# A minibinder for 2-iminobutanoate/2-iminopropanoate deaminase

## The starting interface

The starting design was a 64-residue helical minibinder that sat against surface loops of its target, 2-iminobutanoate/2-iminopropanoate deaminase.

Target sequence: MKEAVLTSNAPQPIGPYSQAVLSKGILYISGQLPLNPNTNKLAIGIEDQARQCLENLKHILIEKGLEMNSVLKTTIFVTDLSDFQTVNEIYAEYFSKPFPARSTIQVAELPMNAMIEIELMAEVKR

Starting design: GKSRYEKYKEKYVKFSIPEAIEELRRHVPDEYVDEFLRNLKRLGVSEEKMRNAIALAIALALAR

Predicted starting complex, target first:
Amino acid sequence: MKEAVLTSNAPQPIGPYSQAVLSKGILYISGQLPLNPNTNKLAIGIEDQARQCLENLKHILIEKGLEMNSVLKTTIFVTDLSDFQTVNEIYAEYFSKPFPARSTIQVAELPMNAMIEIELMAEVKR
Amino acid sequence: GKSRYEKYKEKYVKFSIPEAIEELRRHVPDEYVDEFLRNLKRLGVSEEKMRNAIALAIALALAR
Repeated sequence: MKEAVLTSNAPQPIGPYSQAVLSKGILYISGQLPLNPNTNKLAIGIEDQARQCLENLKHILIEKGLEMNSVLKTTIFVTDLSDFQTVNEIYAEYFSKPFPARSTIQVAELPMNAMIEIELMAEVKR
Repeated sequence: GKSRYEKYKEKYVKFSIPEAIEELRRHVPDEYVDEFLRNLKRLGVSEEKMRNAIALAIALALAR
């Protein structure tokens, strides 16, 4: 049976979804918008938005005692691929070798008019 | 420039918590509102954080 995971240190879900779910040793984390979880304001600009998404993901990982090196796969959604170099520079601050598998995709629109959203999956080691 | 989401959030963060909950229930099925509120209570969030969370939830519902 899957287990729902929830921390106050990331934006709270409302609707038919969980902040993250744990099943069979894998943690699946919902896409994180660049919202400050204390003020629920969108960070301003692509650099700060990328950082806020990654901080939100990190705090959900911490809820299960995990670090960014437990991450297996990330998916990055952006509204403008011309931002990719900036996103990649911020992203690199959060990971070390071996890096997670990664997809980066330009989408037509994100909720809240965000410029970026990031989801990930992580391995729960025994 | 302010997005539609930001304009709604600014409006509803000014509501009292009971008023904001009443507004949220107009847009979100009660089952999800109840679970959302139970989680905020269980997590022990501050009143300011609760106001911000409810206002954001309303903004998301209205801007869809």

Binder residues L24, V28, F36 and A57 gathered around target I14. Along binder helix 3, Y32 lay against target G15 and P16, L40 against target Q12, N39 against target L6, and L43 against target L6 and S8.

Binder Y5, L56 and L60 met target M112, with L56 also reaching target L35 and N40. Binder K9, K49 and N52 supplied hydrogen bonds along the target's polar N38–N40 stretch.

The structures and binding effects here are model predictions, and experiments might show otherwise. Each design was built from and compared with the working design, initially the starting sequence, and edits were carried forward only where stated.

## Around target I14 and N38

The L24F design had lower predicted affinity than the working design. Binder L24, in helix 2, had rested against target I14. The variant could not be placed reliably, but a rigid phenyl ring may have been too bulky for a space shared with other binder side chains.

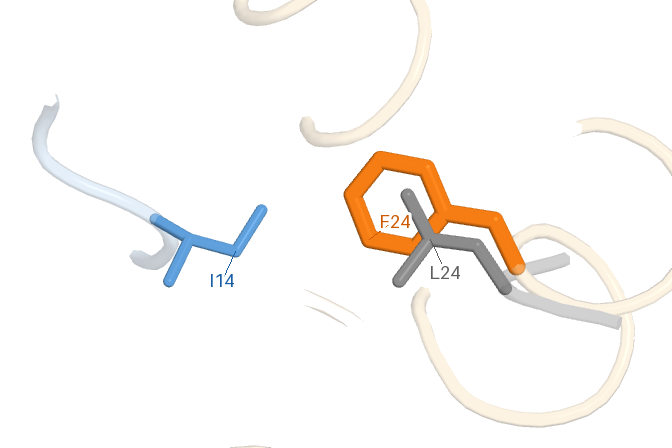
Binder edit L24F beside target I14, with the old side chain in gray, the new one in orange and the target in blue. Dashes in these pictures mark polar contacts in a single prediction; the text follows the consensus of the predictions, so the two can differ.

Under K9H+K49L, modelled affinity held about steady. Binder H9 still touched target N40 and binder L49 still touched target N38, but the lysines' hydrogen bonds to the target's T39 backbone and N38 were gone. Binder N52 also stopped packing against target T39. Those interactions seemed to be dispensable in this combination.

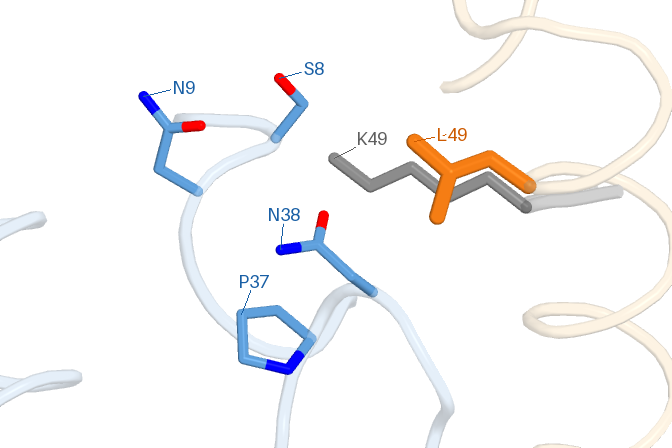
Binder edit K49L with target S8, N9, P37 and N38.

Y32A+K49E, compared with the working design, was predicted to reduce affinity. No dependable pose emerged. Alanine removed the binder ring that had covered target G15 and P16, while glutamate reversed the charge of a side chain that had hydrogen-bonded to target N38. Either edit could have caused the loss.

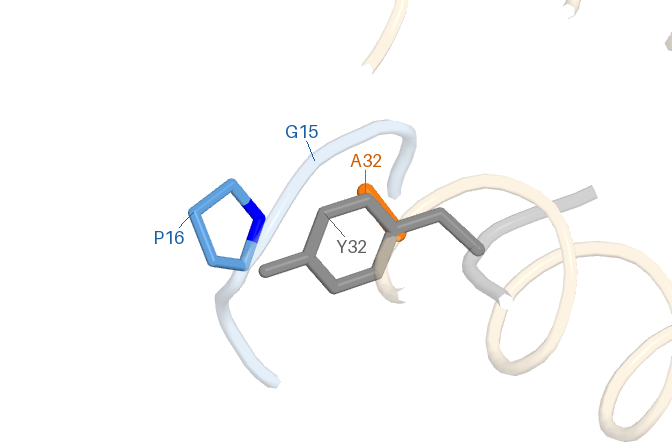
Binder edit Y32A beside target G15 and P16.

The A57F design's computed affinity was lower than the working design's. Binder A57, in helix 4, had reached target I14 with only a methyl group for a side chain. That suggested little room for phenylalanine, although the variant's placement was too uncertain to confirm a clash.

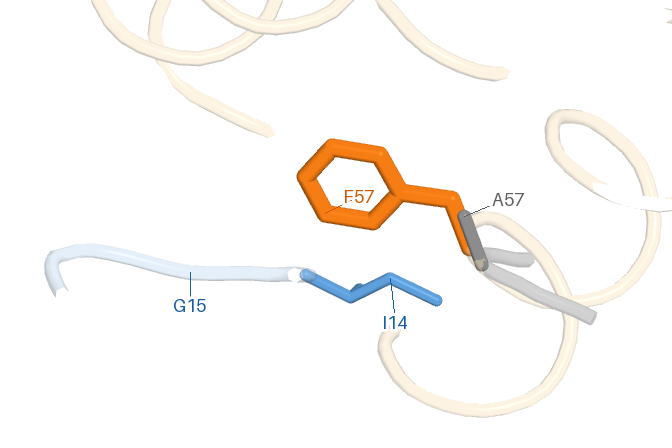
Binder edit A57F near target I14 and G15.

## The M112 patch and target L6

With R42E+L60V, predicted affinity stayed roughly level. Binder R42 had only grazed target L6, which may explain why reversing its charge was tolerated. Binder L60 had leaned on target M112, and valine kept that position hydrophobic with a shorter reach. The new contacts could not be established.

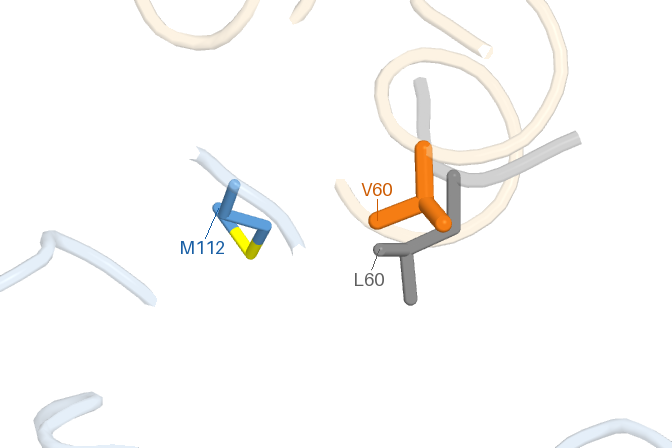
Binder edit L60V beside target M112.

Y5V+L43T was predicted to weaken binding. Binder Y5 had packed against target M112 and hydrogen-bonded to its backbone, while binder L43 had covered target L6 and S8. Both replacements were shorter and beta-branched, a shape less favorable in helices. Lost packing or weaker helices were plausible causes, but there was no reliable pose and neither edit was tried alone.

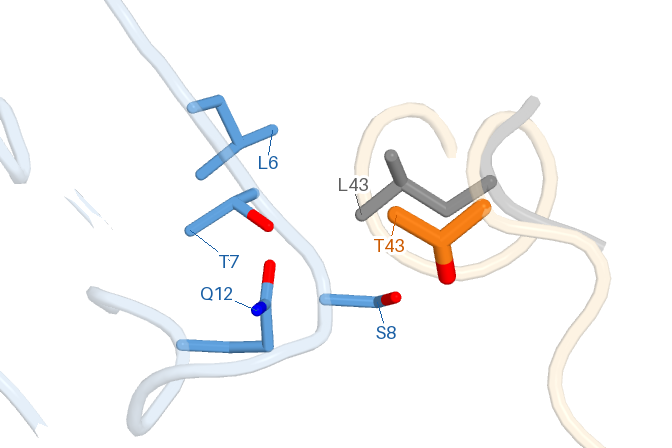
Binder edit L43T, overlaid on the earlier design's pose, with target L6, T7, S8 and Q12.

## Along the target's I14–P16 loop

For Y32W+F36A, expected affinity was about the same as for the working design. The pair enlarged the binder ring that had faced target G15 and P16 and removed the one that had met target I14. Tryptophan may have made up for the missing bulk, or binder F36 may have contributed little. The structure was too uncertain to decide.

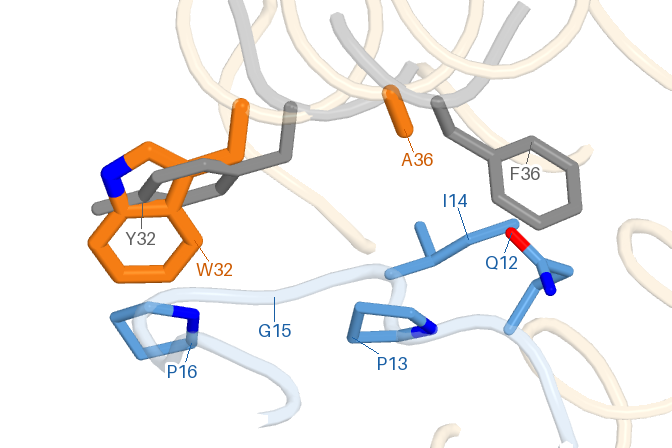
Binder edits Y32W+F36A along target Q12 through P16.

Under L24R, predicted affinity went down. Arginine put a long, charged side chain where binder L24 had made hydrophobic contact with target I14, and its new position was unresolved. Together with L24F, this suggested that the site suited a nonpolar side chain of moderate size.

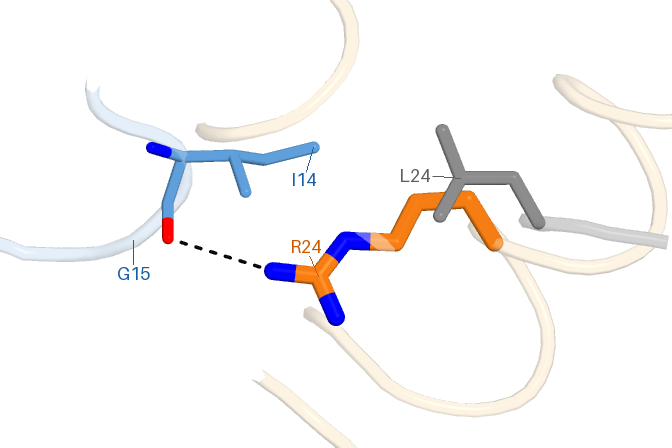
Binder edit L24R near target I14 and G15.

Y32L+K49D was predicted to lower affinity relative to the working design, and gave no trustworthy pose. Like Y32A+K49E, it removed the binder's aromatic ring from target G15 and P16 while making the binder's partner for target N38 acidic. Because the same kinds of edit came together again, their effects remained entangled.

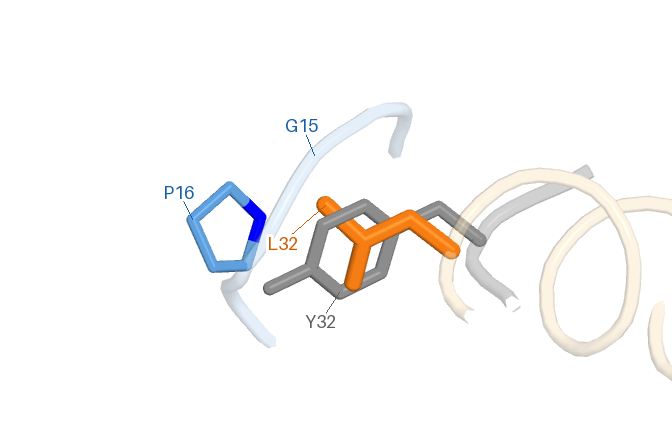
Binder edit Y32L beside target G15 and P16.

## Target N40, M112 and the P16 edge

The R4N+L56Q design roughly matched the working design in computed affinity. Binder R4 had only brushed target N113, whereas binder L56 had lain against target L35, N40 and M112. Tolerance of polar glutamine hinted that the leucine added less than its contacts implied, though the variant's own contacts were uncertain.

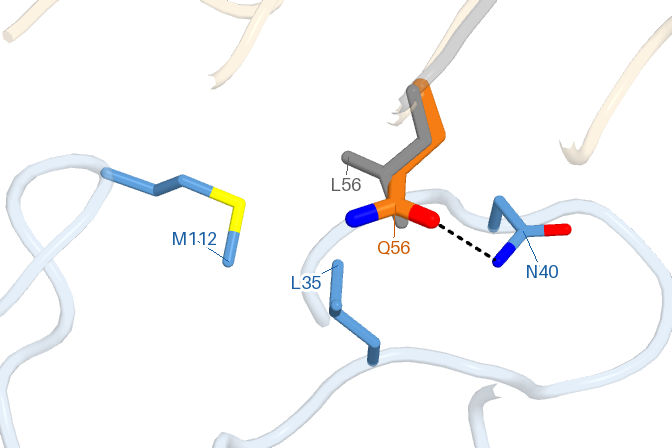
Binder edit L56Q among target L35, N40 and M112.

Under K9L+Y32F, modelled affinity hardly moved. Binder F32 kept the packing against target G15 and P16, so the tyrosine hydroxyl appeared unnecessary. Binder L9 lost the hydrogen bond to the target T39 backbone and only skimmed target N40. Possibly offsetting this, binder L43 gained contact with target T7, and the binder N52 backbone hydrogen-bonded to target N40.

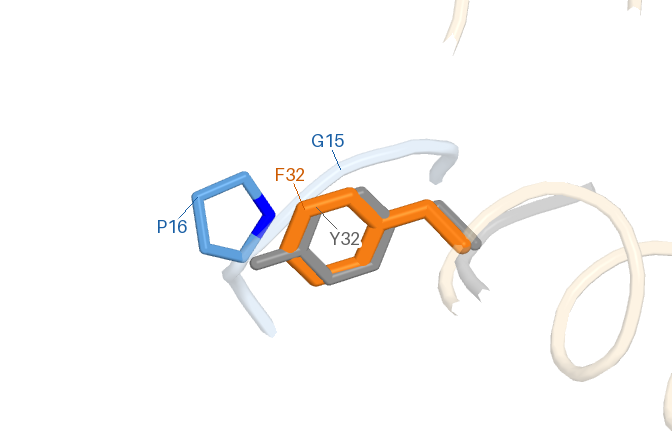
Binder edit Y32F beside target G15 and P16.

Y32F+F36E was predicted to reduce affinity. Since Y32F had been tolerated alongside K9L, F36E was the likelier cause. No pose could be assigned with confidence, but glutamate in place of the ring against target I14 would have brought a charge to a hydrophobic surface, where shedding its water is costly.

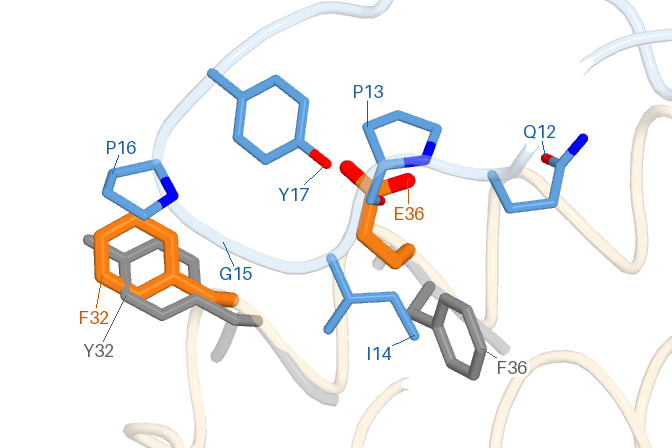
Binder edits Y32F+F36E along target Q12 through Y17.

The Y5F+L60M design's predicted affinity was close to the working design's. Both new side chains packed against target M112, although phenylalanine gave up the hydrogen bond to its backbone. Binder K9 lost its bond to the target T39 backbone, while binder L43 reached target T7 and binder N52 gained packing and a backbone hydrogen bond with target N40. The gains and losses may have balanced.

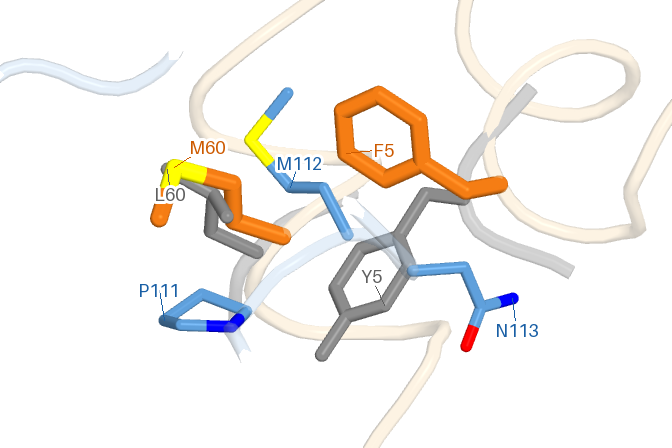
Binder edits Y5F+L60M with target P111, M112 and N113.

Under K9Q, predicted affinity went up sharply. Binder K9, in helix 1, had packed against target N40 and hydrogen-bonded to the target T39 backbone; Q9 bonded to the target N40 backbone instead. A shorter, neutral amide may have fitted this loop more easily. Removing the charge seemed insufficient by itself, since the paired designs carrying histidine or leucine here had brought no gain. K9Q was carried into the working design.

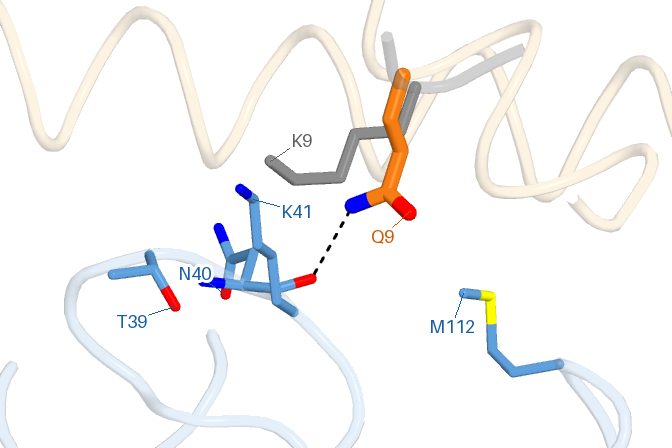
Binder edit K9Q with target T39, N40, K41 and M112.

## From target Q12 and I14 across to L35

L40V was predicted to roughly preserve the new working design's affinity. Binder L40 had rested on target Q12, but the shorter valine made no lasting target contact, and binder V28 also lost touch with target I14. Neither contact appeared essential in this setting.

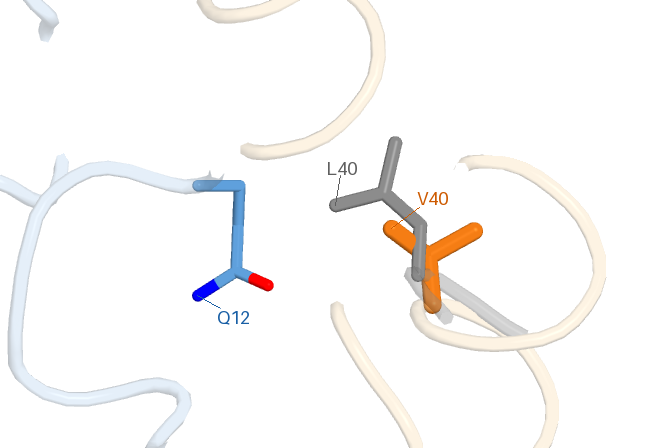
Binder edit L40V near target Q12.

The V28Y+L60V design had higher modelled affinity than the working design. Binder Y28, in the loop between helices 2 and 3, still met target I14, and binder V60 still met target M112. The unchanged partners did not explain the gain. Tyrosine offered more surface, and L60V had made little difference alongside R42E, but neither edit was isolated. Both joined K9Q in the working design.

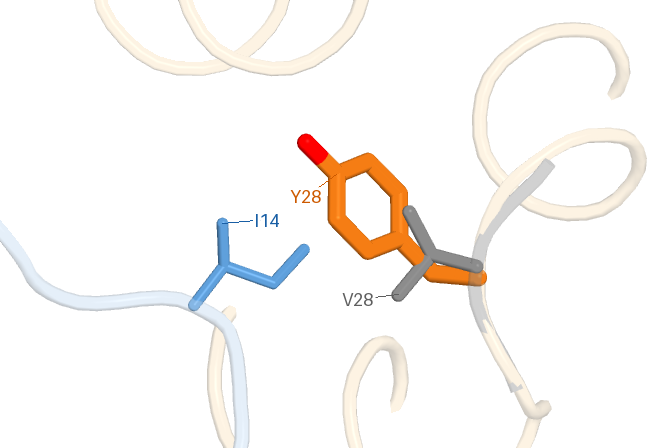
Binder edit V28Y beside target I14.

With Y32Q+F36R, computed affinity fell steeply. Binder Q32 kept contact with target P16 but lost G15, while binder R36 lay against target I14 and hydrogen-bonded to its backbone. The surrounding packing shifted: binder L24 and A57 lost target I14, binder L56 and V60 picked it up, and L56 left target L35. The new hydrogen bond apparently could not pay for a charge in the hydrophobic cluster and the loss of both rings.

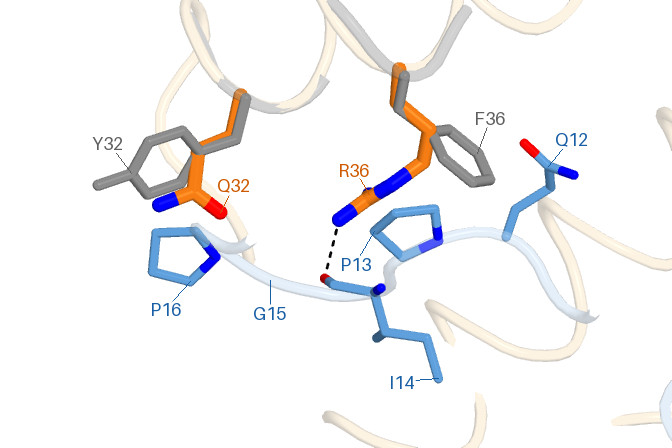
Binder edits Y32Q+F36R along target Q12 through P16.

A53S, compared with the working design, was predicted to weaken binding. Binder A53, in helix 4, had lightly touched target N40, and serine made only glancing contact with target Q12 and N40. These contacts explained little. An unpaired hydroxyl or serine's weaker preference for helices may have been responsible.

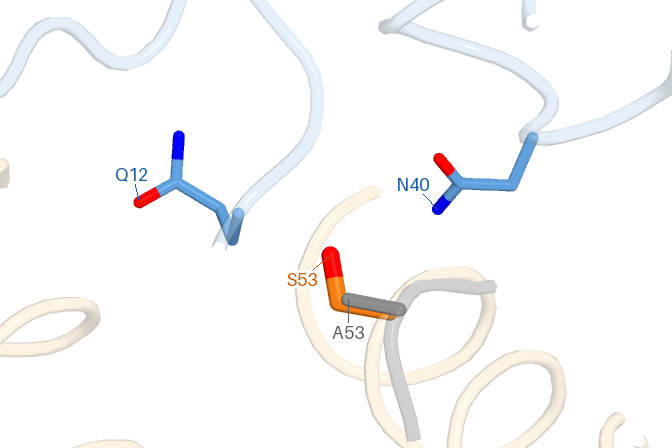
Binder edit A53S with target Q12 and N40.

The Y28V+L56G design's predicted affinity was higher than the working design's. The restored binder V28 stayed against target I14, while binder G56 gave up the leucine's contacts with target L35, N40 and M112. Binder Y5 now packed against target L35 and hydrogen-bonded to the target N40 backbone, and binder Q9 moved its bond from that backbone to target T39's. Removing the leucine may have made room for the tyrosine, though L56G was not tried alone. Both edits were kept.

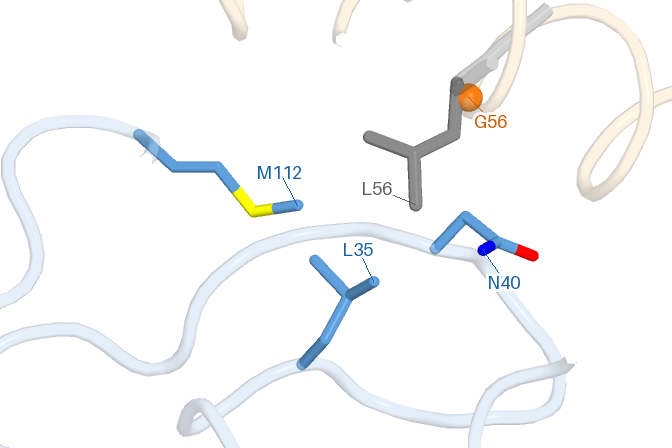
Binder edit L56G with target L35, N40 and M112.

## The whole interface

The best design overall was K9Q+L56G+L60V, with position 28 back at its original valine. It was predicted to bind far better than the starting design, and its interface was modelled with confidence.

Final design: GKSRYEKYQEKYVKFSIPEAIEELRRHVPDEYVDEFLRNLKRLGVSEEKMRNAIAGAIAVALAR

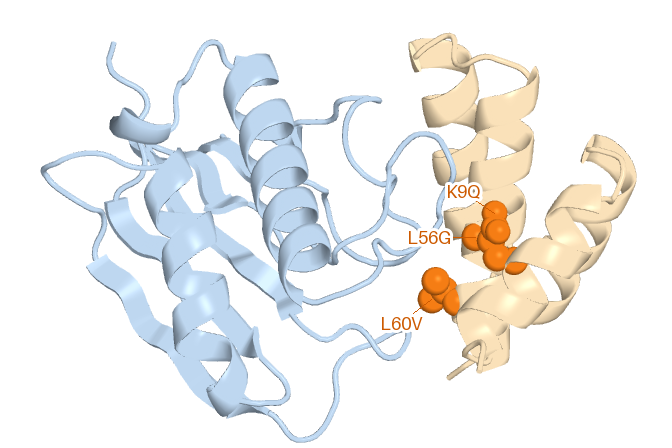
The whole final complex, with the target in pale blue, the binder in pale orange and the side chains that differ from the start as orange spheres.

The predictions favored an uncharged, hydrophobic surround for target I14, built from binder positions 24, 28, 36 and 57. Leucine suited 24 and alanine suited 57, with phenylalanine disfavored at both, whereas 28 accepted valine or tyrosine. Every design with a charge at 24 or 36 lost predicted affinity. An aromatic ring at binder 32 appeared to suit target G15 and P16, although it was only ever removed alongside another edit. Binder N39, L40 and L43 extended the interface over target L6, S8 and Q12, and position 40 tolerated shortening to valine.

Along target N38–N40, the predictions favored hydrogen bonds to the backbone, most clearly from glutamine at binder 9, with binder Y5 and N52 also taking part. Binder K49 bonded to target N38 and the S8 backbone, and alanine was preferred to serine at binder 53. Acidic residues at binder 49 and shorter, beta-branched ones at 5 and 43 looked worth avoiding, on the evidence of paired edits only.

At target L35 and M112, the favored arrangement was tyrosine at binder 5 with small residues at 56 and 60, neither of which held a steady target contact in the final model. Leaving room for that ring seemed to matter more than filling the patch with large side chains from helix 4.